The target is a helix-turn-helix transcriptional regulator, or possibly one domain of it.

Target sequence: MARPTPLPGRRVRGSQTGRPIMALLDLLGRRWVLRVLWELRHDSTPTFRQLQQRCDGISSSVLADRLRDLGQADLVEHAGEGYLLTGQGRTLLERLAQLDAWAADWRPKAED

The site combines a helical surface, including Trp38 and residues from Arg90 to Asp105, with a loop carrying Arg41, His42 and Asp43. The binder is a nanobody, numbered sequentially along its chain rather than by an antibody scheme.

Starting nanobody: EVQLVESGGGLVQAGGSLRLSCVASGIIIEDNLMAWYRQPPGNERDWVATIIGSRLSYADSVKGRFTVSRDNAKNTLYLQMNSLEPEDTATYYCWDFDSYIWGQGTLVTVSS

All structures and binding changes here come from a computer model's assessment of each variant's interface, and none is measured. Every replacement is in the binder, and each candidate is compared with the current lead, initially the starting nanobody.

## Candidate 1

Problem: What do Gly53→Ala in CDR2 and Phe97→Leu and Tyr100→Ser in CDR3 do together?

Solution: Predicted affinity falls. In the lead, Gly53 grazes target Asp43, Phe97 packs against target Ala97 and Ala101, and Tyr100 hydrogen-bonds to target Asp100 while resting on it and Ala104. Removing two rings may cost packing, but the candidate has no reliable pose to confirm this.

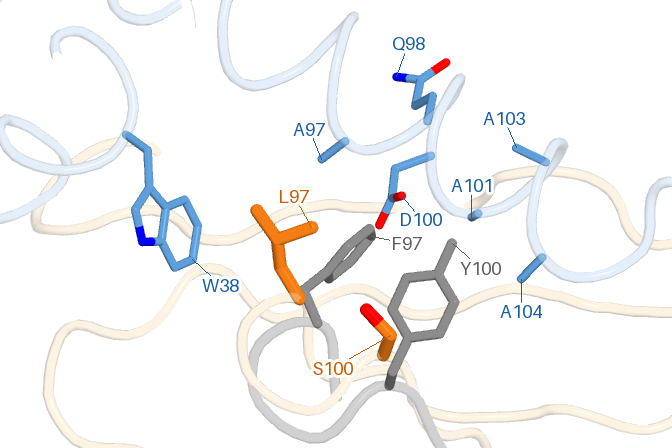
Phe97→Leu and Tyr100→Ser near target Ala97, Asp100, Ala101 and Ala104, with old side chains gray, new ones orange and target residues blue. The close-ups each come from a single predicted structure, whose polar contacts are dashed; only those that persist from model to model count as bonds in the text.

## Candidate 2

Problem: How does Tyr100→Trp fare alone?

Solution: Predicted affinity falls sharply. Tyr100 hydrogen-bonds to both the side chain and backbone of target Asp100. Tryptophan is bulkier and lacks the hydroxyl, so it probably cannot reproduce those bonds, though its placement is uncertain.

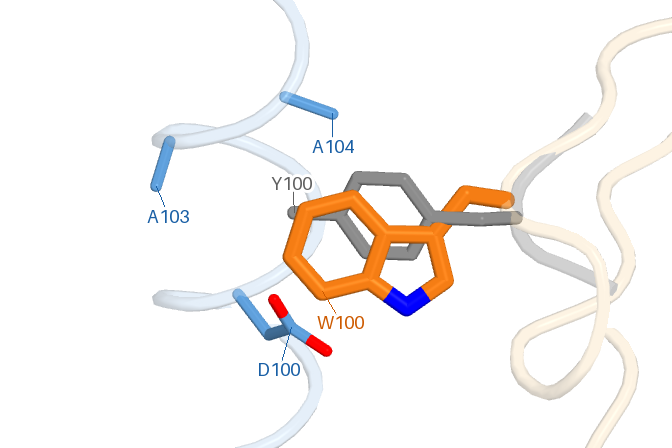
Tyr100→Trp, overlaid on the lead's pose, beside target Asp100 and Ala104.

## Candidate 3

Problem: What follows from Arg55→Gly in CDR2 with Asp98→Asn in CDR3?

Solution: The pair lowers predicted affinity. Arg55 forms a salt bridge with target Asp43, and Asp98 forms one with target Arg41. No dependable pose emerges, but neutralizing both binder residues plausibly loosens the hold on the loop.

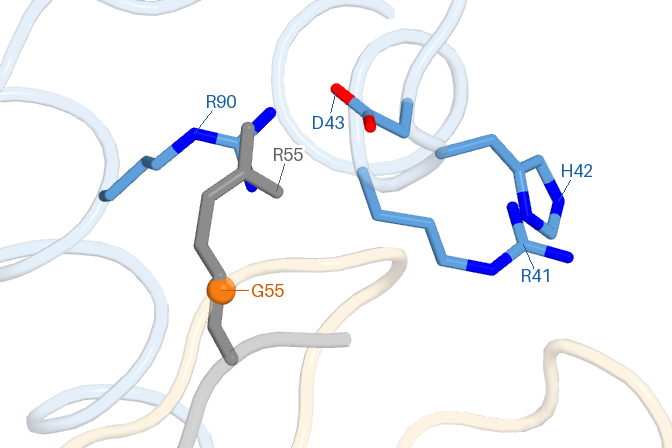
Arg55→Gly near target Asp43 and Arg90.

## Candidate 4

Problem: What happens with Arg55→Tyr and Ser57→Arg in CDR2, plus Tyr100→Pro?

Solution: Predicted affinity drops. Tyrosine cannot keep Arg55's salt bridge to target Asp43, and proline has no hydrogen-bond donor for target Asp100. Ser57, which hydrogen-bonds to target Glu94, changes too. With three replacements and an unresolved pose, none can be singled out.

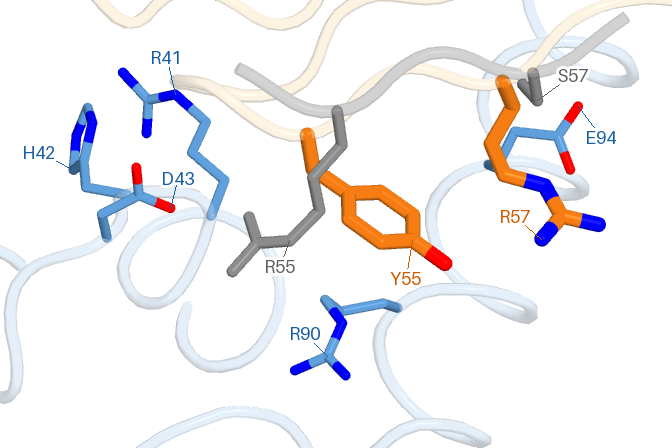
Arg55→Tyr and Ser57→Arg near target Asp43, Arg90 and Glu94.

## Candidate 5

Problem: How does Ser54→Arg in CDR2 combine with Asp98→Tyr?

Solution: A large fall in predicted affinity results. Ser54 hydrogen-bonds to target Asp43 through its side chain and backbone, while Asp98 pairs with target Arg41. Added bulk and the lost negative charge are both plausible causes, although the model cannot place the binder with confidence.

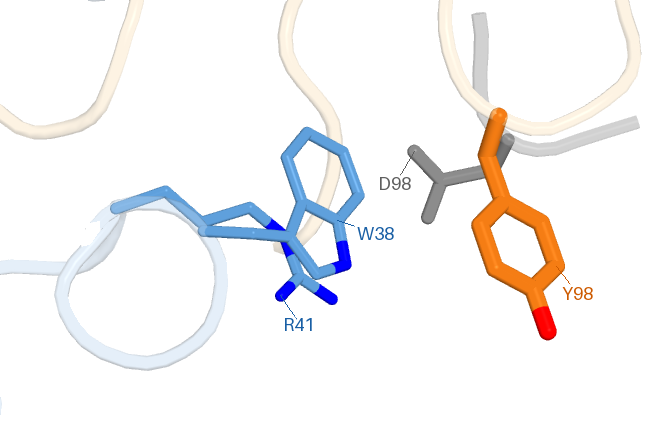
Asp98→Tyr beside target Trp38 and Arg41.

## Candidate 6

Problem: What does Tyr100→Asn do?

Solution: Predicted affinity falls steeply, and the pose is uncertain. Asparagine can donate hydrogen bonds but may be too short to reach target Asp100 as tyrosine does. Together with the tryptophan result, this suggests that reach and geometry matter here.

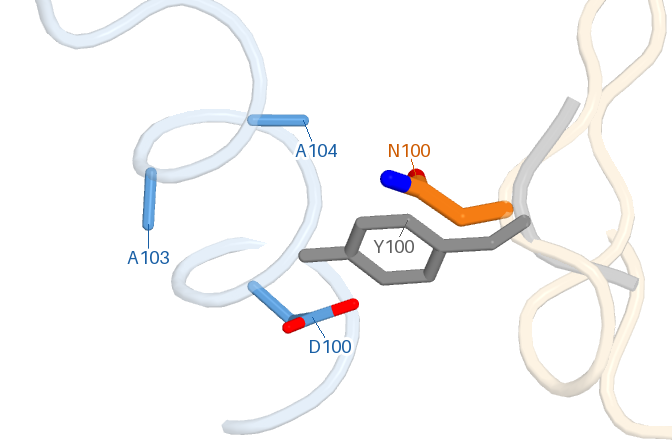
Tyr100→Asn near target Asp100 and Ala104.

## Candidate 7

Problem: What is the effect of Ile29→Val in CDR1?

Solution: Predicted affinity declines. Ile29 has no stable contact with the target and the candidate lacks a trustworthy pose, so contacts do not explain the result.

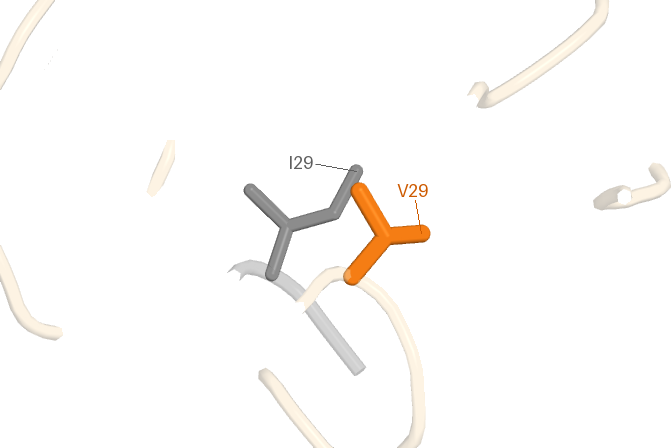
Ile29→Val, with no target residue near enough to draw.

## Candidate 8

Problem: Where do Gly53→Tyr and Tyr100→Trp lead?

Solution: Predicted affinity ends up far lower, with no settled pose. Tryptophan alone already causes a large fall, probably by disturbing the bonds to target Asp100. That obscures any effect of a ring replacing Gly53 near target Asp43.

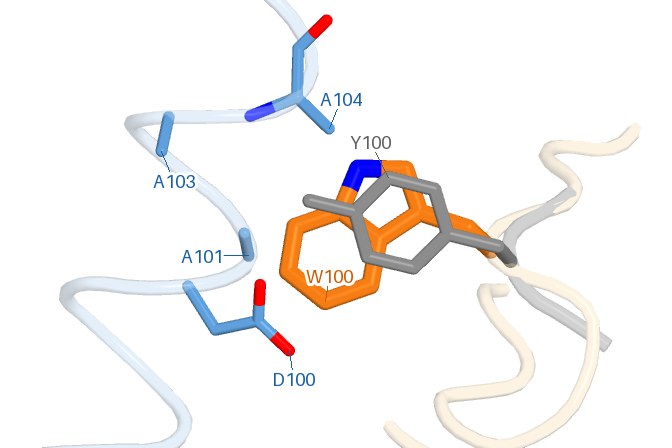
Tyr100→Trp, superimposed on the lead's pose, near target Asp100, Ala101 and Ala104.

## Candidate 9

Problem: How does Ser57→Thr compare with the lead?

Solution: Predicted affinity is essentially unchanged. Threonine only brushes target Glu94, where serine makes a hydrogen bond, and Ser54 loses its backbone bond to target Asp43. Neither bond seems essential. The starting nanobody remains the lead.

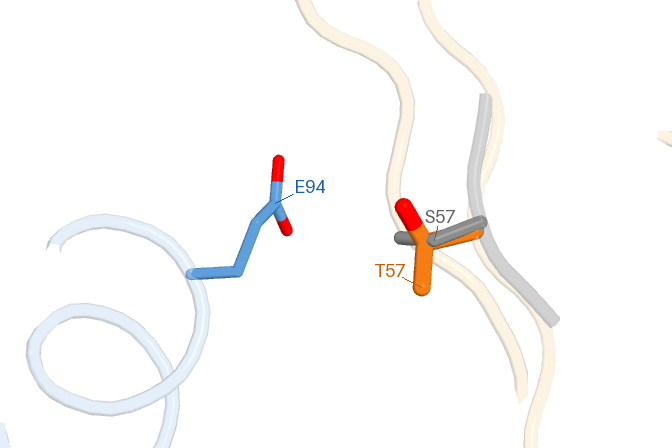
Ser57→Thr beside target Glu94.

## Candidate 10

Problem: What comes of Gly53→Asp?

Solution: Predicted affinity rises. Where glycine hardly meets the loop, aspartate packs against target His42 and Asp43 and hydrogen-bonds to His42 and the Asp43 backbone. These gains apparently outweigh the nearby negative charge of Asp43 and three losses: the backbone bonds from binder Asp31 to His42 and binder Ser54 to Asp43, and binder Leu33's packing on target Ala97. This candidate becomes the current lead.

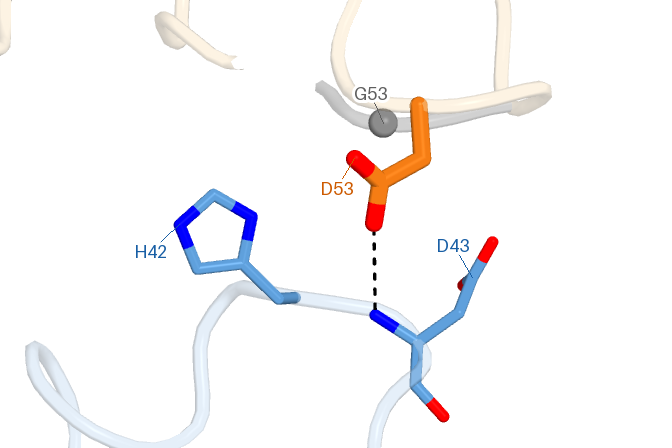
Gly53→Asp beside target His42 and Asp43.

## Candidate 11

Problem: What does Ile52→Leu in CDR2 change?

Solution: Predicted affinity holds about steady. Both isomers pack against target Arg41, suggesting that this contact tolerates either branching pattern. The replacement is not kept.

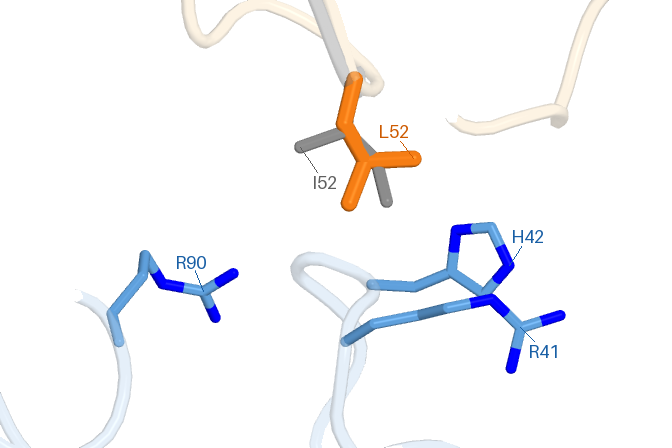
Ile52→Leu near target Arg41 and His42.

## Candidate 12

Problem: What results from Leu33→Phe in CDR1, Ser57→Arg and Tyr100→Arg?

Solution: Together they raise predicted affinity. Leu33 touches only target Trp38, whereas the broader phenylalanine also covers Leu93, Glu94 and Ala97. Arg57 exchanges a hydrogen bond to target Glu94 for packing and a salt bridge. Arg100 gives up tyrosine's packing but forms a salt bridge with target Asp100.

Long, positive side chains plausibly suit this acidic helix face. Still, no replacement is isolated, and Ser57→Arg also appears in candidate 4, where predicted affinity falls. All three carry forward in the new lead.

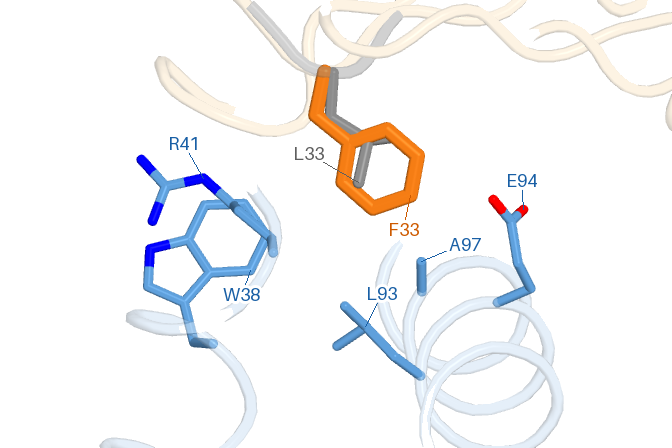
Leu33→Phe among target Trp38, Leu93, Glu94 and Ala97.

## Candidate 13

Problem: How do Phe33→Ile, Asp53→Ile and Ser54→Arg fare?

Solution: Predicted affinity falls a long way. Isoleucine offers less surface than Phe33 to the patch around target Trp38, and cannot make Asp53's hydrogen bonds to the loop. Ser54, now only skimming target Asp43, becomes much larger. Any of these could contribute, and the pose is unreliable.

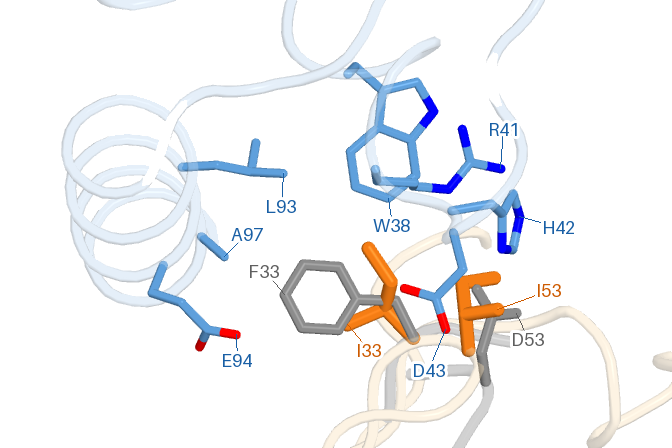
Asp53→Ile and Phe33→Ile, laid over the lead's pose, near target Trp38, His42, Asp43 and Ala97.

## Candidate 14

Problem: What about Phe33→Tyr, Arg55→Tyr and Asp98→Gln?

Solution: The drop in predicted affinity is large. As in candidate 3, the charges that pair with target Asp43 and Arg41 both disappear. Tyr33 also brings a hydroxyl to the largely nonpolar patch by target Trp38. Without a convincing pose, these explanations remain tentative.

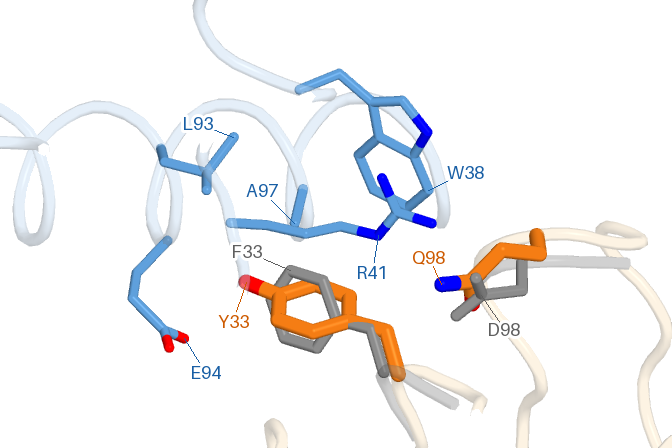
Phe33→Tyr and Asp98→Gln, overlaid on the lead's pose, near target Trp38, Arg41 and Ala97.

## Candidate 15

Problem: What do Asn32→His in CDR1 and Ile52→Leu do together?

Solution: Predicted affinity climbs. Neither residue at position 32 steadily contacts the target. Leu52 keeps isoleucine's packing on target Arg41 but loses that on His42, while Ser54 regains a hydrogen bond to target Asp43. Since Ile52→Leu alone makes little difference in an earlier lead, an indirect effect of His32 is possible, but the contacts do not establish a cause. Both replacements join the lead.

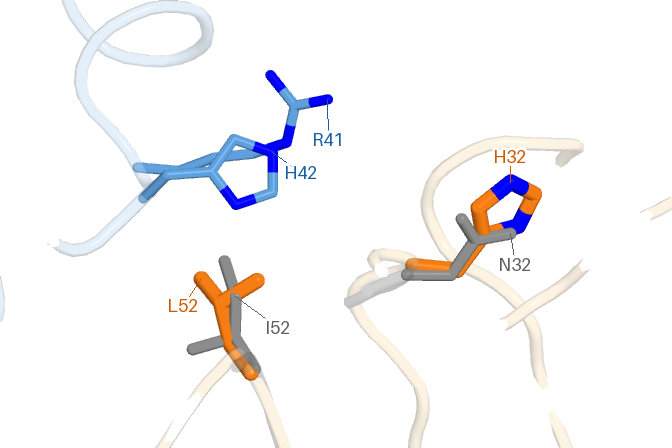
Ile52→Leu and Asn32→His, shown with target Arg41 and His42.

## Candidate 16

Problem: What is the outcome of Asp53→Glu with Phe97→Asp?

Solution: Predicted affinity falls heavily, and no firm pose is found. Phe97 packs against target Trp38 and Ala97, a nonpolar surface likely to suit a carboxylate poorly. Glutamate's extra length may also misalign Asp53's hydrogen bonds to the loop. The two effects cannot be separated.

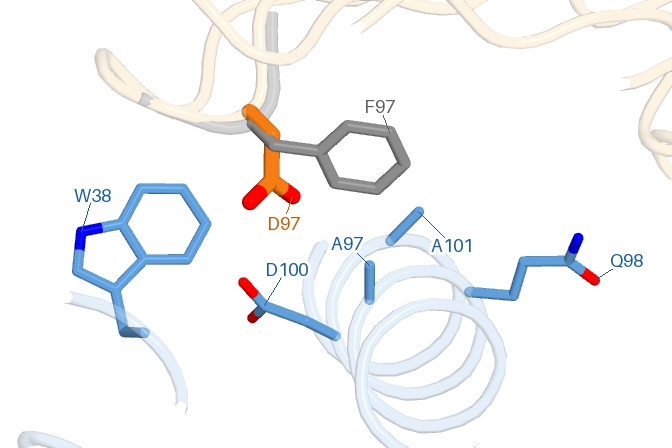
Phe97→Asp, superimposed on the lead's pose, near target Trp38 and Ala97.

## The resulting design

Candidate 15 is the best overall, with a confidently modelled interface and predicted affinity far above the start. It carries Asn32→His, Leu33→Phe, Ile52→Leu, Gly53→Asp, Ser57→Arg and Tyr100→Arg.

Final nanobody: EVQLVESGGGLVQAGGSLRLSCVASGIIIEDHFMAWYRQPPGNERDWVATILDSRLRYADSVKGRFTVSRDNAKNTLYLQMNSLEPEDTATYYCWDFDSRIWGQGTLVTVSS

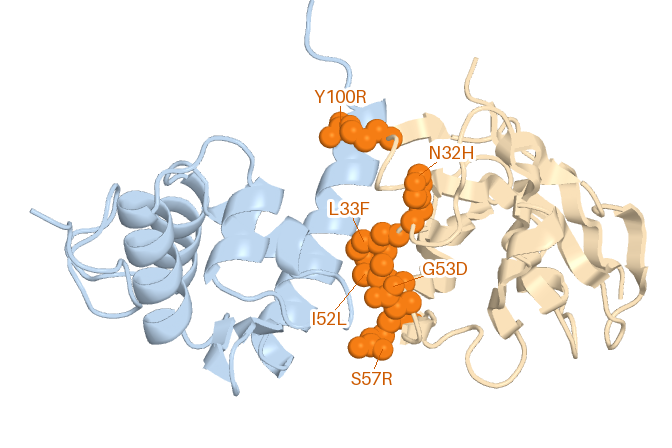
The final complex, with the target pale blue, the binder pale orange and side chains that differ from the start as orange spheres.

## What this target wants

At the target's loop, the predictions favor short polar side chains and complementary charges. Binder Asp53 bonds to His42 and the Asp43 backbone, Ser54 and Arg55 engage Asp43, and Asp98 and Leu52 meet Arg41.

On the helices, they favor nonpolar rings with positive charges alongside. Binder Phe33 and Phe97 cover target Trp38 and Ala97, while binder Arg57, Arg100 and Arg45 pair with target Glu94, Asp100 and Asp105. Binder Tyr37, Trp47, Trp95 and Trp102 pack along target Gln98, Ala101 and Ala104, although neither they nor Arg45 are varied.

The predictions disfavor tryptophan or asparagine at binder position 100 and valine at 29. On weaker evidence from combined replacements, they also argue against neutralizing positions 55 and 98, putting arginine at 54, or removing the rings at 33 and 97.